# Fitting a minibinder to the bacterial ribonuclease P protein

The starting design is a 79-residue helical minibinder that lays its first helix across the protein component of bacterial ribonuclease P. Binding effects here come from calculations on predicted structures, and none has been measured.

Target sequence: MLKKKQRMTKSQFDHYFKSGRKIHGEYLDIIYTESKCFHGAVVVGKKVFKKALLRNKLRRRIYSILYNLHKTHGFFGVYIILSKPTTSRAGFKEVQAEVRSLLAKSGVTQLE

Starting design: MTKDERQIQDAYYVVDFLLISAEGPVSIENVLKAAKKMFKDFSPKMKKVVAEIVIEVYRGWAEENGYKKQLKSLEKYDQ

Modelled complex:
């Protein structure tokens, strides 16, 4: 579970969701904003899973991937990750690989 | 993807955020108000669609969490 300081406020989400750069993947989209801080949010669309338990597990998994990459490689920015219906068919490795790919496309160079 | 389809997709993501970021059983009226503010520039037709999406997602969220009072509060929107 995220610490309160790591959670994006409604006002922050509104701002970044509307103004960030959208980068598309097969399973996920990322909305990226350049920042000296690190913030992350994960949201799930209607058709990914019917059960709340599965949606919550997916949110935690995706956020953990993002956060671990941040801690390991020290990059910054604001990332809103959007889980698409296709995510329900992706395994952990596929999601992890796509998070890395989307971060690279946003301009993160520290992952190599 | 059309502009309308993108706005519908965005509405689902925004409502998901509004519900997961809530600390406890938030009222349907507060969620509708927050969504209306976030999508104030949508056409009147699309604003109606967004309101329907809010109610749909909120109902599922309230059902899944066992929020009986919140489920009953939706009855005035179910006609």
């Amino acid at each position: 579970m995220l610490k309160k300081k790591q959670r994006m406020t409604k006002s922050q989400f509104d701002h970044y969701f509307k103004s960030g750069r959208k980068i598309h993947g097969e399973y996920l989209d990322i909305i990226y904003t350049e920042s000296k801080c690190f913030h992350g949010a994960v949201v799930v669309g209607k058709k990914v899973f019917k059960k709340a338990l599965l949606r919550n597990k997916l949110r935690r998994r995706i956020y953990s991937i993002l956060y671990n990459l941040h801690k390991t490689h020290g990059f910054f920015g604001v990332y809103i990750i959007l889980s698409k219906p296709t995510t329900s068919r992706a395994g952990f490795k596929e999601v992890q690989a796509e998070v890395r790919s989307l971060l690279a496309k946003s301009g993160v160079t520290q992952l190599e | 993807m059309t502009k309308d389809e993108r706005q519908i997709q965005d509405a689902y993501y925004v409502v998901d955020f509004l519900l997961i970021s809530a600390e406890g059983p938030v009222s349907i009226e507060n969620v509708l108000k927050a969504a209306k503010k976030m999508f104030k520039d949508f056409s009147p037709k699309m604003k109606k669609v967004v309101a329907e999406i809010v109610i749909e997602v909120y109902r599922g969220w309230a059902e899944e969490n066992g929020y009986k009072k919140q489920l009953k509060s939706l009855e005035k929107y179910d006609q």

On binder helix 1, Tyr13 lies against target Phe17, Val43, Val44 and Leu82, while the binder's own Phe17 nestles among target Met8, Thr9, Lys10, Phe13 and Val43. Helix 2 reaches target Asp14, and acidic residues on helix 3 pair with target Lys46 and Arg55.

Every mutation is in the binder. Each variant is built on and compared with the incumbent, the best design so far, and its mutations are dropped unless it takes over.

## Along helix 1 and beyond

How does Gln9Glu look for binding?

Result: Promising, as predicted binding improves. Gln9 has no lasting contact, and Glu9 only grazes target Lys22. Charge attraction may help, though so faint a contact explains little. This variant becomes the incumbent.

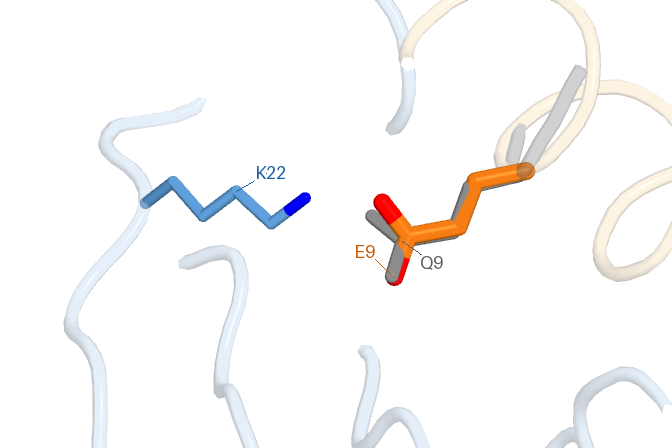
Gln9Glu near target Lys22, with the old side chain gray, the new one orange and target residues blue. These views use one predicted model apiece and draw its polar contacts as dashes; the text goes by what most predictions agree on, which may be fewer bonds.

What do Ile20Arg, Ser21Asn and Glu64Gln together do to binding?

Result: Very unfavourable; modelled binding suffers badly. In the incumbent, Ile20 rests on target Arg59, Ser21 brushes target Lys10, and Glu64 pairs with target Arg55. The variant cannot be placed reliably. Adding positive charge and removing negative charge beside arginines could hurt, but no mutation is isolated.

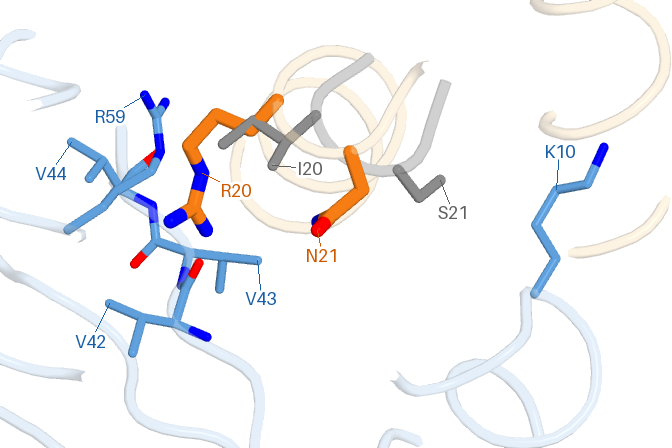
Ile20Arg and Ser21Asn, overlaid on the incumbent's pose, with target Lys10, Val43 and Arg59.

Does the binder attach better after Asp16Glu, Ser21Thr and Lys47Gln?

Result: No, it is predicted to attach far less well. Asp16 hydrogen-bonds to the backbone of target Val44 and pairs with Arg59; the longer Glu16 meets target Val43 and Arg55 instead. Binder Tyr12, Tyr13 and Ile20 also lose packing. Position 21 still skims target Lys10 and position 47 stays clear, so Glu16 is the likeliest cause, though it is not tested alone.

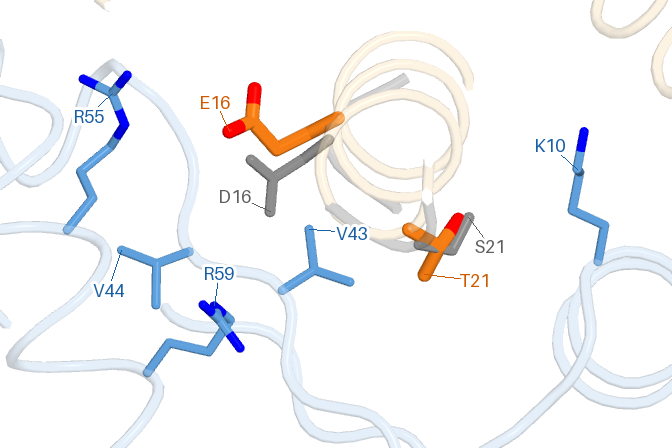
Asp16Glu and Ser21Thr with target Lys10, Val44, Arg55 and Arg59.

## The loop after helix 1 and its neighbours

Would Glu23Leu make the binder better?

Result: Probably not; computed binding looks unchanged. Glu23 forms a salt bridge with target Arg7, which leucine hardly reaches. Binder Asp16 gains packing on target Val43, while binder Met38 leaves target Phe13. The bridge appears dispensable.

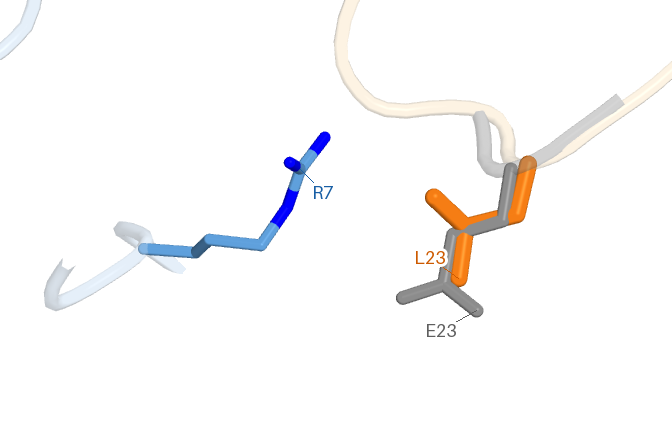
Glu23Leu beside target Arg7.

How does Glu23Asp look?

Result: Unremarkable, with predicted binding about the same. The shorter acid trades target Arg7 for a salt bridge with target Lys4, apparently an even exchange.

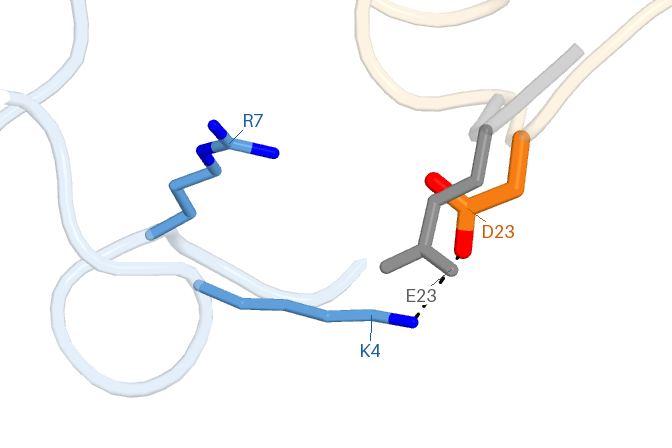
Glu23Asp with target Lys4 and Arg7.

What is the effect of combining Phe17Leu, Ile20Val and Glu23Phe?

Result: Strongly unfavourable for predicted binding. The mutations remove the ring at binder position 17, shorten the side chain against target Arg59, and take away the acid facing target Arg7. No dependable pose emerges, and this variant cannot apportion the blame.

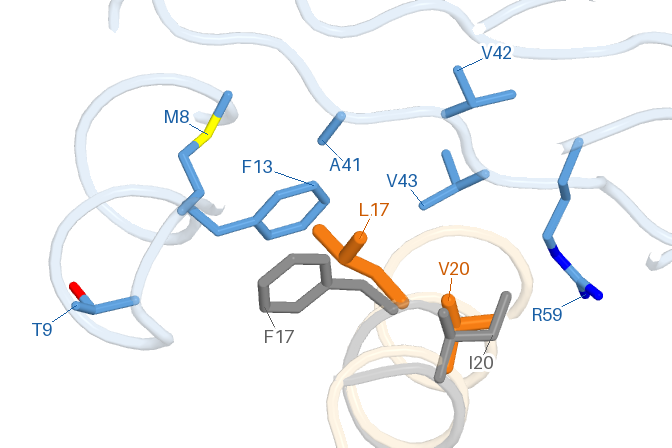
Phe17Leu and Ile20Val, overlaid on the incumbent's pose, with target Met8, Phe13, Val43 and Arg59.

Does Glu23Gln help the binder attach?

Result: No, it is expected to attach about as before. Glutamine replaces the salt bridge to target Arg7 with a hydrogen bond and packing. Acidic, neutral and greasy side chains all fare alike here, suggesting that this loop position contributes little.

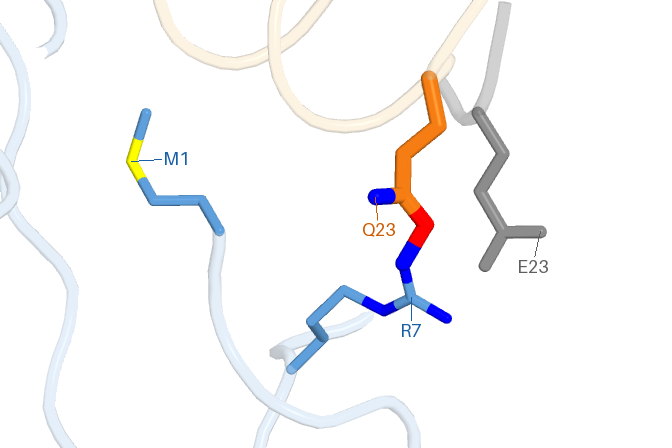
Glu23Gln with target Met1 and Arg7.

## Helix 3

Would Glu64Leu improve the binder?

Result: Probably not; predicted binding looks worse. Leucine keeps the packing on target Ala52 but cannot form the salt bridge to target Arg55. Binder Asp16 picks up Arg55 and target Val43, evidently without making up the loss. This basic patch seems to prefer an acid at position 64.

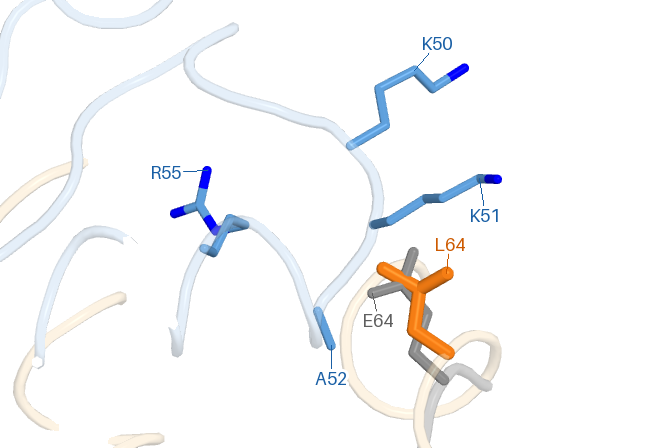
Glu64Leu with target Lys50, Lys51, Ala52 and Arg55.

## The central face of helix 1

How do Tyr13Met, Phe17Leu and Ile20Asp look together?

Result: Very poor; modelled binding deteriorates sharply, and the binder has no trustworthy placement. Both rings that lie against target Val43 are gone, and an acid replaces the isoleucine on target Arg59. Lost aromatic packing is a plausible cause, but the effects are entangled.

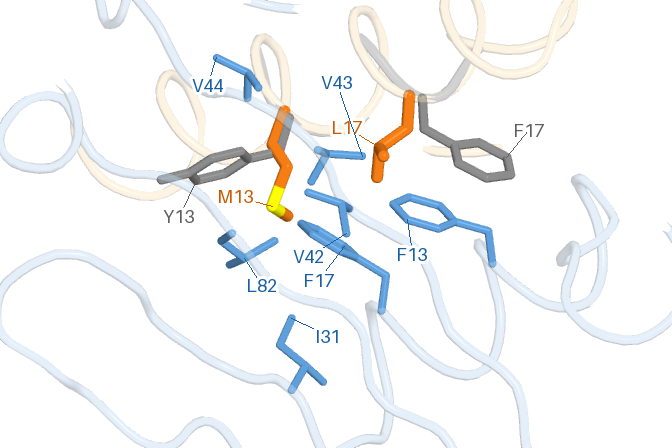
Tyr13Met and Phe17Leu, overlaid on the incumbent's pose, with target Phe13, Phe17, Val43 and Leu82.

What does Phe17Leu do alone?

Result: Highly unfavourable, with a steep fall in predicted binding. The ring spans target Met8, Thr9, Lys10, Phe13 and Val43, whereas leucine yields no convincing pose. It is hydrophobic too, but probably lacks the broad, flat surface required. This mutation could account for the losses in both earlier combinations containing it.

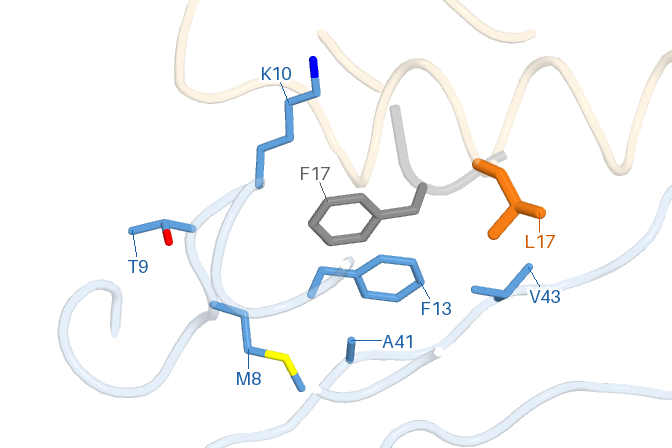
Phe17Leu among target Met8, Thr9, Lys10, Phe13, Ala41 and Val43.

Does the binder attach better with Asp10Leu?

Result: No, it is predicted to attach much less well. Asp10 rests against target Phe17, and in the starting design it also pairs with target Lys22. A greasy replacement might seem to suit the ring, yet the binding mode becomes uncertain.

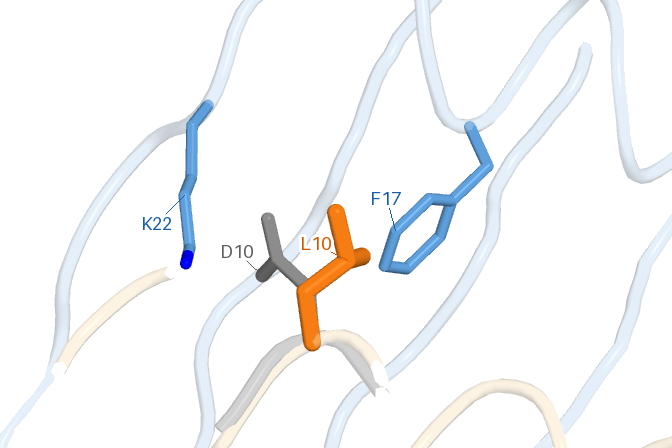
Asp10Leu, overlaid on the incumbent's pose, with target Phe17 and Lys22.

Would Asp10Thr make a better binder?

Result: Probably not; computed binding looks far worse, again without a settled pose. Threonine is small and polar, so the trouble here is unlikely to be bulk alone. Both replacements remove a negative charge near target Lys22, which may matter more than the incumbent's contact with target Phe17 suggests.

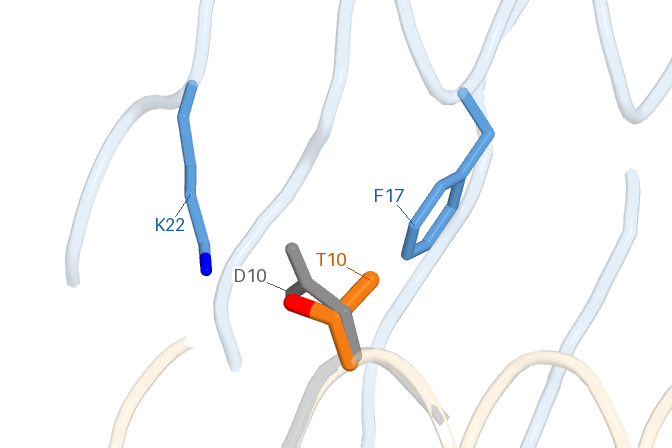
Asp10Thr, overlaid on the incumbent's pose, with target Phe17 and Lys22.

How does Phe17Ile look for binding?

Result: Very poor, as predicted binding drops heavily. Like leucine, isoleucine gives no reliable pose in place of the ring against target Met8, Phe13 and Val43. Moving the branch point does not help, which supports a need for aromatic size and shape.

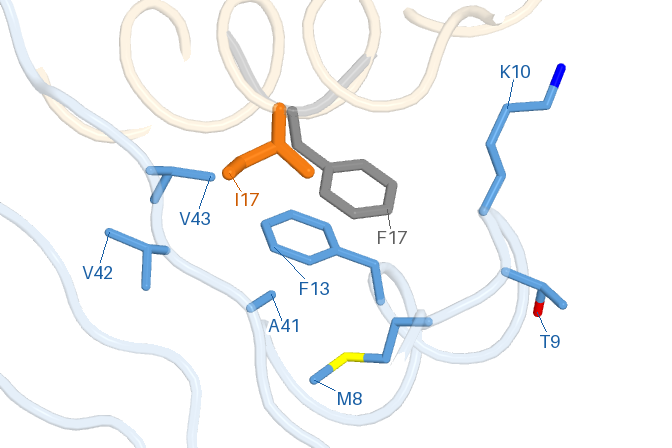
Phe17Ile, overlaid on the incumbent's pose, with target Met8, Lys10, Phe13 and Val43.

What is the effect of Glu9Gly?

Result: Neutral; modelled binding is essentially unaltered. The light touch on target Lys22 disappears, binder Glu23 loses its bridge to target Arg7, and binder Asp16 gains target Val43. Since glycine does about as well, charge attraction is a doubtful explanation for the earlier gain. Glu9 stays.

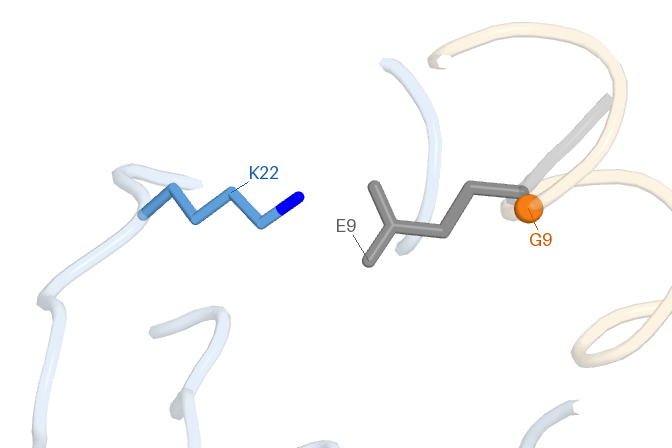
Glu9Gly near target Lys22.

Do Tyr13Val, Phe17Trp and Ser21Arg help the binder attach?

Result: No, predicted attachment is far weaker. Trp17 keeps the phenylalanine's partners, but Val13 loses target Val44, Gly45 and Leu82. Arg21 hydrogen-bonds to target Arg7 and Met8 through backbone atoms, while bringing its positive charge close to target Lys10. The binder shifts, and its Asp16 lets go of target Val44. Lost packing and repulsion may both contribute, so tryptophan cannot be judged separately.

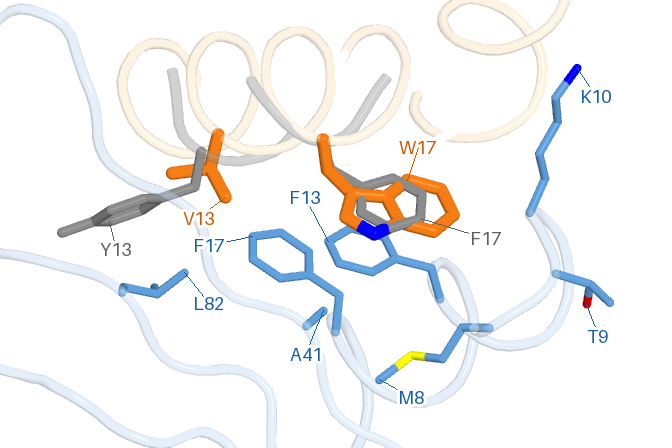
Phe17Trp and Tyr13Val with target Met8, Lys10, Phe13, Phe17 and Leu82.

## Around target Lys10 and Asp14

Would Leu18Tyr, Ala34Arg and Met38Gln make the binder better?

Result: Probably, yes; predicted binding improves. Tyr18 keeps leucine's packing on target Lys10 and adds a hydrogen bond to target Asp14. On helix 2, Arg34 reaches both residues where alanine reached neither, forming a salt bridge with Asp14. Gln38 gives up methionine's contact with target Phe13 but hydrogen-bonds to the Asp14 backbone.

Elsewhere, binder Val14 gains target Phe13 and Glu64 gains target Lys46, while Tyr12 and Tyr13 shed some packing. The polar network around Asp14 plausibly explains the gain, though no single mutation can claim it. All three enter the new incumbent.

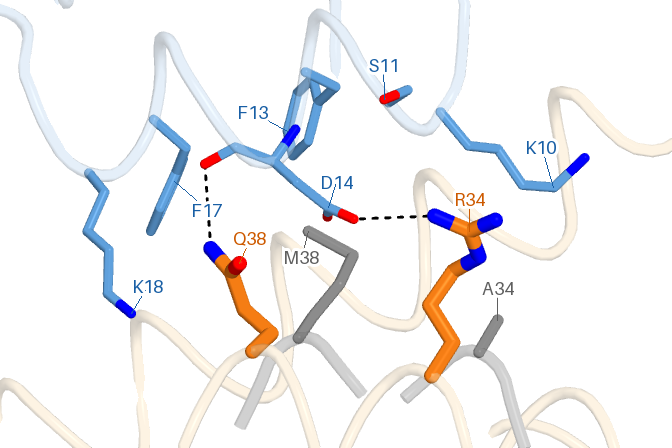
Met38Gln and Ala34Arg with target Lys10, Phe13, Asp14 and Lys18.

## The flanks of helix 1

How does Ile20Gln look for binding?

Result: Promising, with better computed binding. Isoleucine only leans on target Arg59. Glutamine keeps that packing and hydrogen-bonds to both Arg59 and the backbone of target Val42, although binder Glu64 slips off target Ala52. An amide can donate and accept hydrogen bonds, which probably suits this polar spot. Gln20 joins the incumbent.

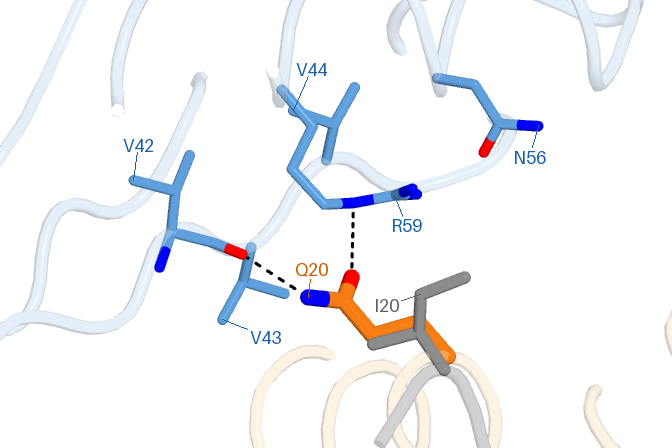
Ile20Gln with target Val42, Val43, Asn56 and Arg59.

What does Tyr12Asn do to binding?

Result: Neutral, with no clear predicted change. By now Tyr12 only brushes target Lys47, and asparagine makes no lasting contact, so there seems little to lose. Binder Ser21 gains a hydrogen bond to target Lys10, and Glu64 regains target Ala52. Tyr12 stays.

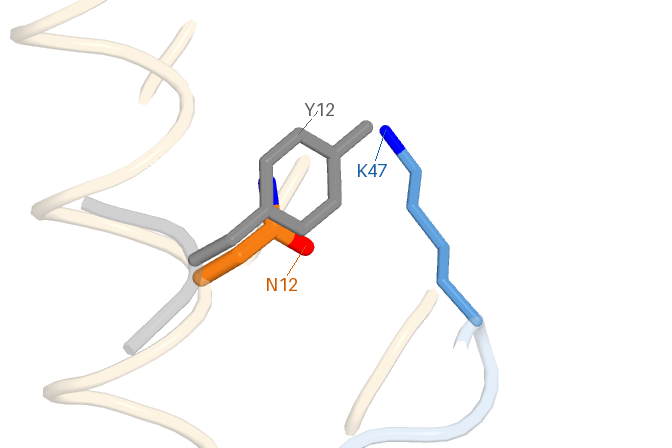
Tyr12Asn near target Lys47.

## What this target wants

The best design carries Gln9Glu, Leu18Tyr, Ile20Gln, Ala34Arg and Met38Gln. It is predicted to bind far better than the start, with a confidently modelled interface.

Final design: MTKDERQIEDAYYVVDFYLQSAEGPVSIENVLKRAKKQFKDFSPKMKKVVAEIVIEVYRGWAEENGYKKQLKSLEKYDQ

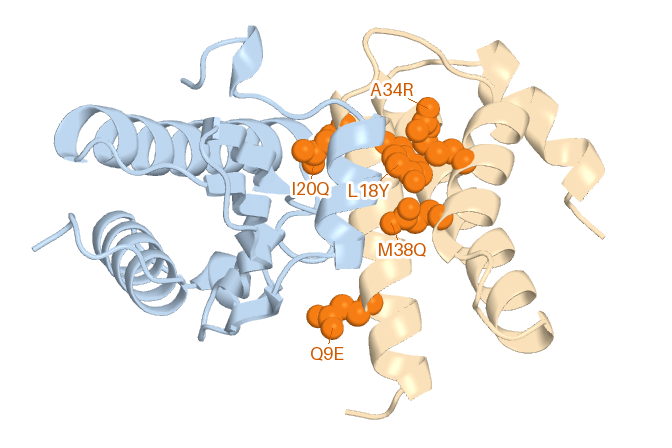
The final complex, with the target pale blue, the binder pale orange and side chains that differ from the start as orange spheres.

The predictions favor an aromatic centre on binder helix 1: Phe17 against target Met8, Phe13 and Val43, and Tyr13 against target Phe17, Val43 and Leu82. The case for binder Phe17 is firmer, since Tyr13 changes only in combinations.

Around that centre, they favor matched polar side chains: Asp10 near target Lys22, Gln20 bridging target Val42 and Arg59, and Glu64 facing target Lys46 and Arg55. Tyr18, Arg34 and Gln38 are favored as a group around target Asp14. Binder positions 9, 12 and 23 look more forgiving.

The changes to avoid, by these predictions, are leucine or isoleucine at binder position 17 and loss of the acid at 10 or 64. Lengthening Asp16 or placing arginine at 20 or 21, beside the target's own positive charges, also looks risky, though that evidence comes only from combined mutations.